Shaping a nanobody against a MerR-type domain

The target, an HTH merR-type domain-containing protein from Bacteroidales, has this sequence: MEKLYYSIREAADMLGEQVSLVRFWSNSFPKLLKPSRNGRGDRIYTASDIEVLRQIHYLVKGKGMTLEGAGRELSSRRSEVEARVRVLSSLKAIRAQLVEIKNSL

The binder starts as this 124-residue nanobody: QVQLQESGGGLVQAGGSLRLSCAASGRISDLAAVGWFRQAPGKEREFVATVWLRFGYTVYADFVKGRFTLSRDNAKNMVYLQMNSLKPEDTAVYYCGASTRIGNAKKADRYDYWGQGTQVTVSS

The site comprises the target's helical residues E10, D13, M14, L15, A47, I50, E51 and R54, and its loop residues E2, K3, Y6 and G16. Numbering is sequential along each chain, without an antibody scheme, and all mutations are in the binder. Every structure and binding outcome here is computed, and none is measured. Each step is compared with the parent sequence, the best design up to that point.

Would Y57E in CDR2, with G103N in CDR3, likely compromise the binder's hold on the target? Yes, the predicted hold weakens greatly. Binder Y57 packs against target I50 and R54 and hydrogen-bonds to E51, while binder G103 only grazes target D13. The variant has no reliable pose. Glutamate removes a ring and could repel target E51, but either mutation may be responsible.

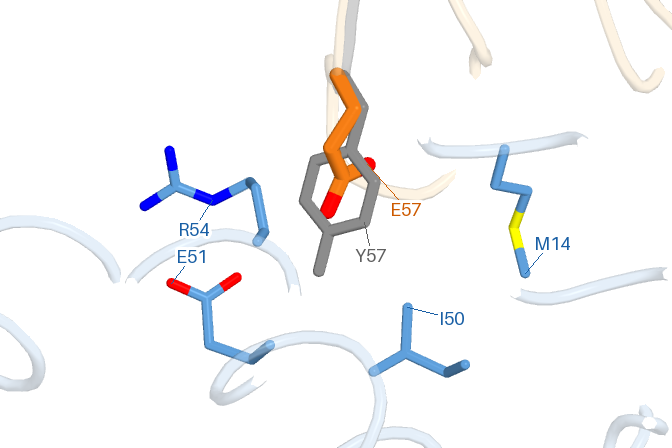
Y57E overlaid on the parent pose near target M14, I50, E51 and R54, with the old side chain gray, the new one orange and target residues blue. These views use one predicted model apiece and draw its polar contacts as dashes; some don't hold up in repeat predictions, and the text doesn't count them.

In what direction, if any, would I102L in CDR3 move predicted binding? Sharply downward. Binder I102 rests against target Y6, E10 and M14, and with leucine no convincing complex forms. The two side chains are equally large and similarly hydrophobic, so the position of the branch probably matters.

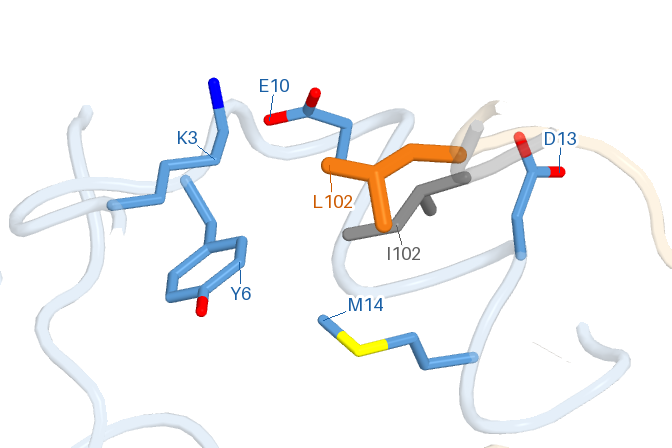
I102L overlaid on the parent pose near target K3, Y6, E10, D13 and M14.

Is the G103P variant expected to bind less or more avidly than the parent sequence? Much less avidly. The glycine hardly meets target D13, yet proline leaves the binder without a dependable pose. Its ring restricts the backbone and may distort CDR3 right beside binder I102.

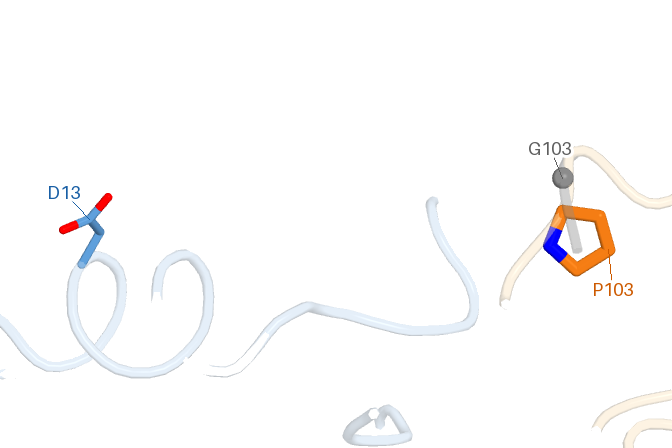
G103P near target D13.

If Y57W, G103S and A105P went into the binder, would the modelled complex be more or less stable? More stable, and this becomes the parent sequence. The pose shifts, and binder W57 packs against target M14 and E51 as well as I50 and R54. In CDR3, P105 rests on target D13, where alanine made no lasting contact, and S103 still only brushes D13. The broader ring and the added proline contact are both plausible contributors, but their effects cannot be separated.

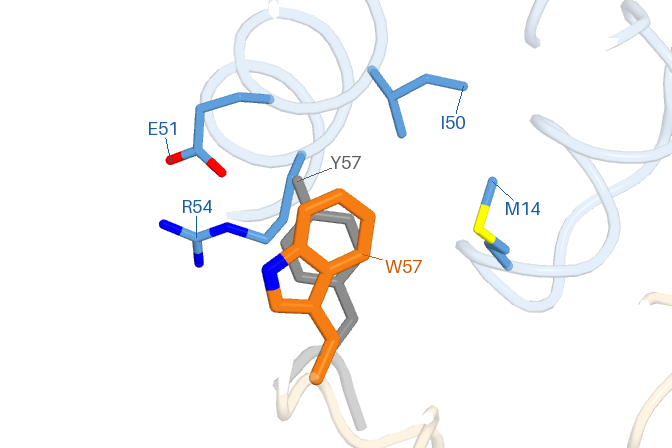
Y57W near target M14, I50, E51 and R54.

How does V34M in CDR1 alter predicted recognition of the target? Recognition worsens greatly. Binder V34 has no consistent contact with the target, so contacts do not explain why the pose becomes uncertain. The longer methionine may disturb the packing that supports the nanobody's loops.

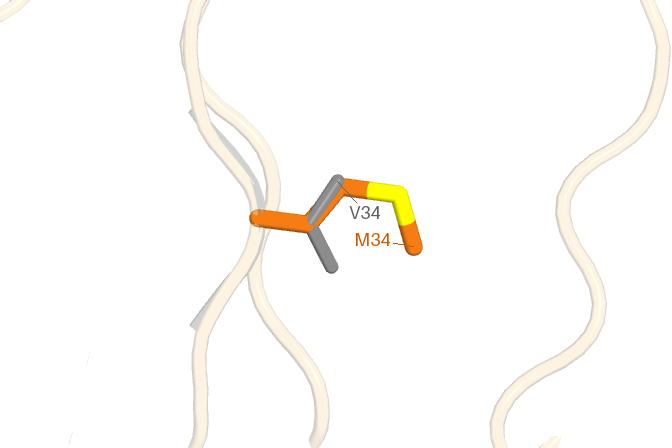
V34M overlaid on the parent pose, with no target residue close enough to draw.

Would R54Y in CDR2, with I102R, likely loosen the binder's grip? Yes, the predicted loss is large. Binder R54 forms a salt bridge with target E2 and hydrogen-bonds to Y6 and the K3 backbone. Tyrosine removes that charge, while arginine at 102 brings a charge to the patch around target Y6 and M14. Either could account for the lack of a credible pose.

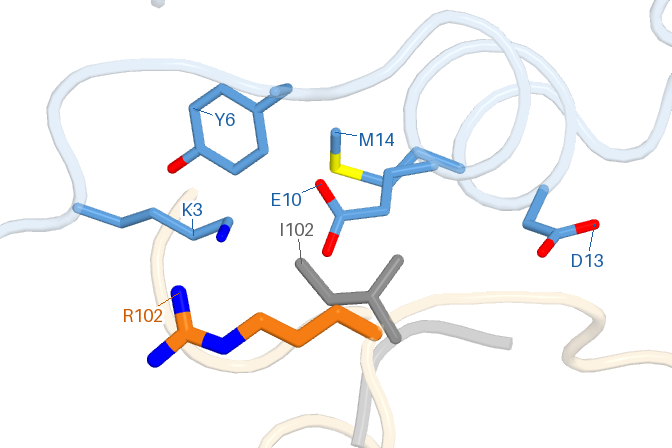
I102R overlaid on the parent pose near target K3, Y6, E10, D13 and M14.

Which way, if at all, would R54K move predicted binding? Upward, and the mutation is carried forward. Lysine keeps the salt bridge and both hydrogen bonds, though it no longer packs against target E2. Binder W57 also trades packing on target E51 for packing on A47. A slimmer positive side chain may let CDR2 settle better while serving the same polar partners.

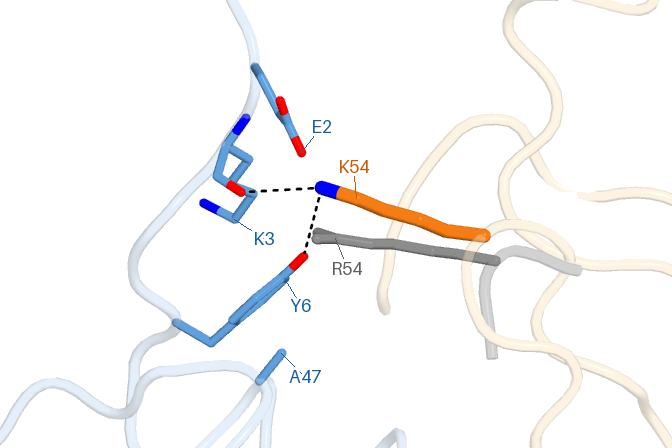
Binder R54K near target E2, K3, Y6 and A47.

Should a variant with P105D and R110Y, both in CDR3, bind less or more avidly? Far less avidly, by prediction, and no clear pose emerges. Aspartate replaces the proline resting on target D13 and could bring two negative charges together. Binder R110 has no regular contact, although an indirect effect of tyrosine remains possible.

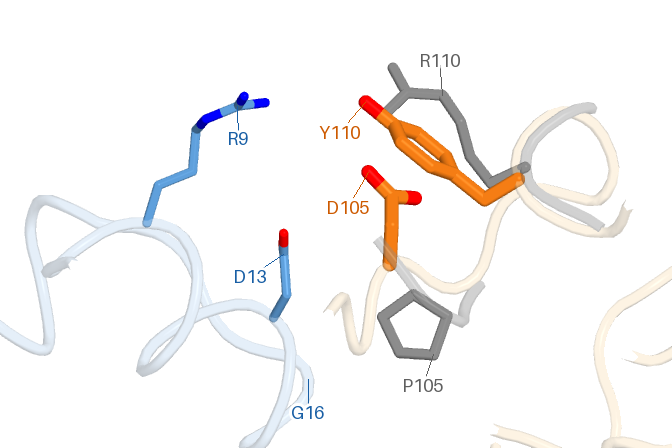
P105D and R110Y overlaid on the parent pose near target R9, D13 and G16.

With V59D in CDR2, would the modelled complex be more or less stable? Much less stable. Binder V59 packs against target G16, whereas D59 forms a salt bridge with target R54. Binder F55 gains packing on target I50 and E51, and W57 moves from A47 to E51, but binder N104 and P105 both lose their contacts with target D13. The new charge pair seems a poor exchange for the contacts at G16 and D13.

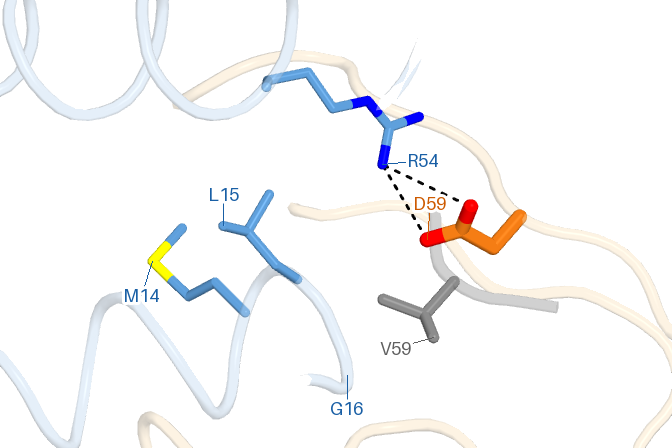
V59D near target M14, L15, G16 and R54.

What does P105L do to predicted recognition? Recognition becomes far worse. Proline sits against target D13, and the leucine variant cannot be placed with confidence. Since alanine also allows a complex, this position may need a compact side chain more than it needs hydrophobic surface.

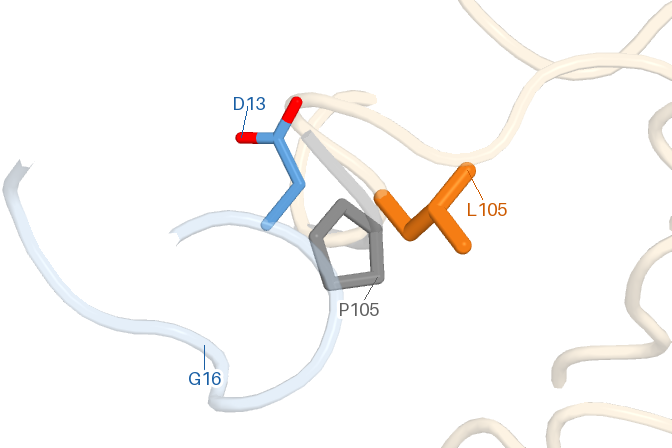
P105L overlaid on the parent pose near target D13 and G16.

Would W52I, W57M and V59Y, all in CDR2, likely compromise the hold? Yes, it is predicted to weaken severely, with no trustworthy pose. Binder W52 packs on target M14 and hydrogen-bonds to its backbone. In this parent, binder W57 spans target M14, A47, I50 and R54 and hydrogen-bonds to E51. Isoleucine and methionine offer neither flat rings nor side-chain hydrogen-bond donors, and tyrosine may crowd target G16. No single cause is isolated.

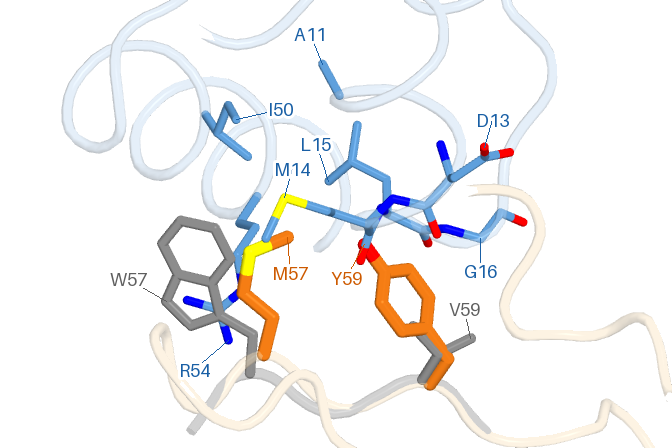
W57M and V59Y overlaid on the parent pose near target A11, D13, M14, L15, G16, I50 and R54.

In what direction would W52Y with W57Q move predicted binding? Steeply downward, and the pose is unresolved. Both replacements can donate hydrogen bonds, but they are smaller than tryptophan and place their donors differently. Reduced cover over target M14 is a likely reason, though the share of each mutation is unknown.

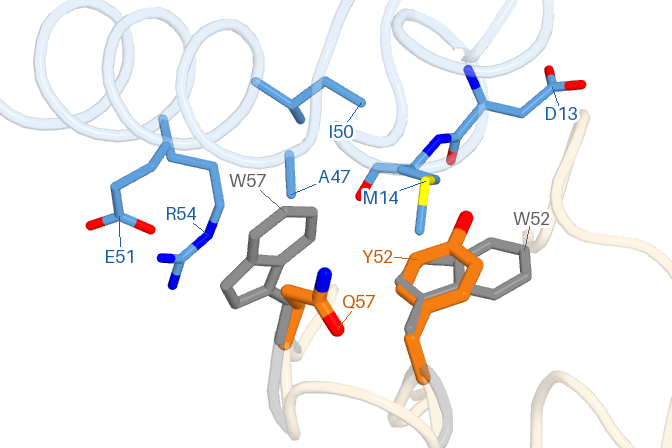
W57Q and W52Y overlaid on the parent pose near target D13, M14, A47, I50, E51 and R54.

Is a variant with V59L, S103A and P105Y expected to bind less or more avidly? Much less avidly. It enlarges the binder residues touching target G16 and D13, removes the serine hydroxyl, and yields no firm pose. Crowding at 105 would fit the P105L result, but the other two mutations may contribute.

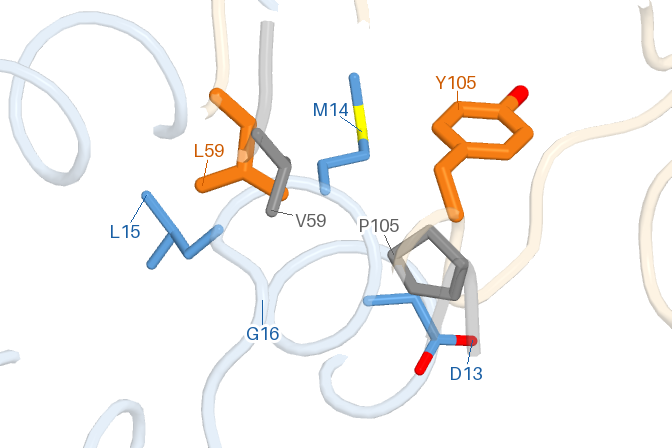
V59L and P105Y near target D13, M14, L15 and G16.

If N104G and R110S went into CDR3, would the modelled complex be more or less stable? Far less stable, with no well-defined pose. Binder N104 hydrogen-bonds to target D13 through its backbone, which glycine could also do, and binder R110 makes no steady contact. A floppier loop or the lost positive charge might be the cause.

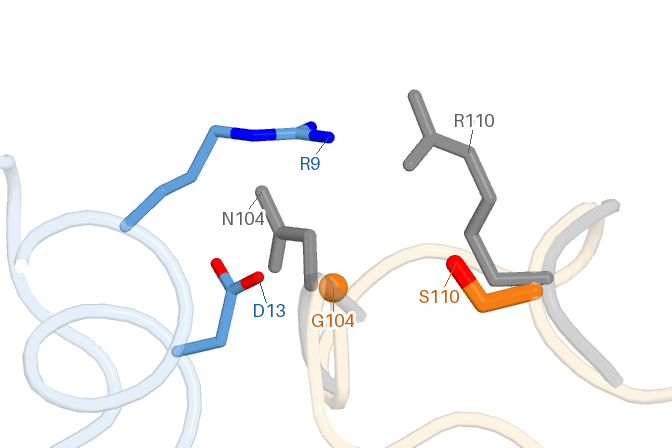
N104G and R110S overlaid on the parent pose near target R9 and D13.

How do R101K and R110K in CDR3 alter predicted recognition? Recognition improves, and both join the parent sequence. Neither position touches the target consistently before or after, and both stay positive, so the contacts leave this gain unexplained.

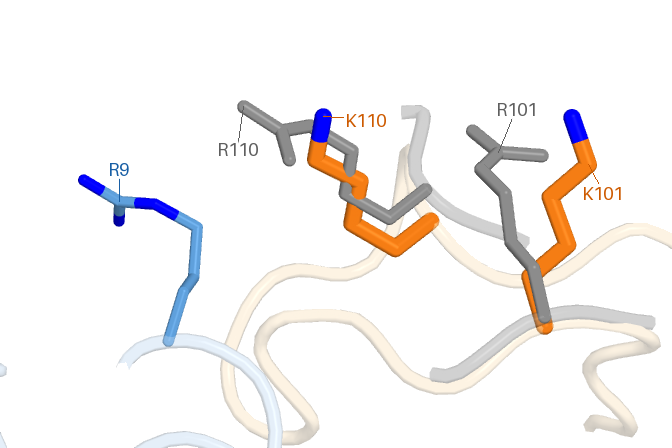
R110K and R101K, with target R9 drawn.

Would D109E in CDR3 likely compromise the hold? Unlikely; the predicted hold stays about the same, and the parent sequence is kept. The pose shifts, but neither acidic side chain makes a lasting contact with the target, which may be why the extra length matters little.

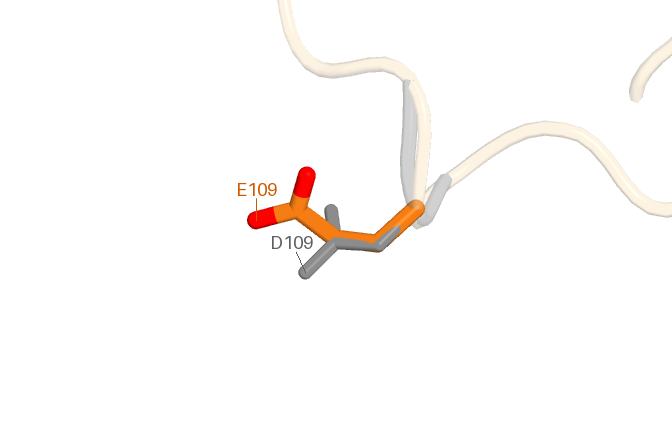
D109E, with the old binder laid onto the new pose and no target residue close enough to draw.

The best design carries R54K, Y57W, R101K, G103S, A105P and R110K. Its predicted binding is far better than that of the starting nanobody, although the modelled interface is only moderately confident. Its sequence is: QVQLQESGGGLVQAGGSLRLSCAASGRISDLAAVGWFRQAPGKEREFVATVWLKFGWTVYADFVKGRFTLSRDNAKNMVYLQMNSLKPEDTAVYYCGASTKISNPKKADKYDYWGQGTQVTVSS

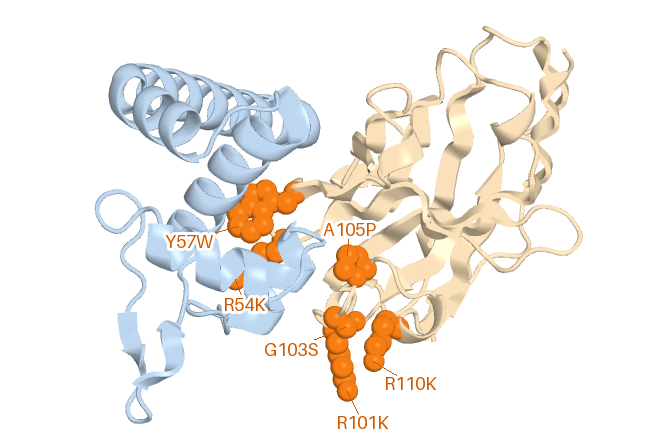
The whole final complex, with the target pale blue, the binder pale orange and side chains that differ from the start as orange spheres.

The predictions favor a binder that surrounds target M14 with broad rings and a well-fitted hydrophobic side chain. Binder W52 packs on target D13 and M14 and hydrogen-bonds to the M14 backbone. Binder W57 covers target M14, A47, I50 and R54 and hydrogen-bonds to E51. Binder F55 lies against target Y6 and A47, and I102 fits against Y6, E10 and M14.

At the edges, the predictions favor lysine at binder 54, which hydrogen-bonds to target Y6 and the K3 backbone, though its salt bridge to E2 does not persist in the final model. They favor a small hydrophobic valine at 59 against target L15 and G16, with binder K106 hydrogen-bonding to the G16 backbone. Target D13 is met by the binder's N104 backbone and a compact P105. Lysines at 101 and 110 are favored as a pair.

The changes to avoid, on these predictions, are methionine at 34, aspartate at 59, leucine at 102 or 105, and proline at 103. Losing the rings at 52 and 57 or the positive charges at 54 and 110 also looks risky, though that evidence comes only from combined mutations.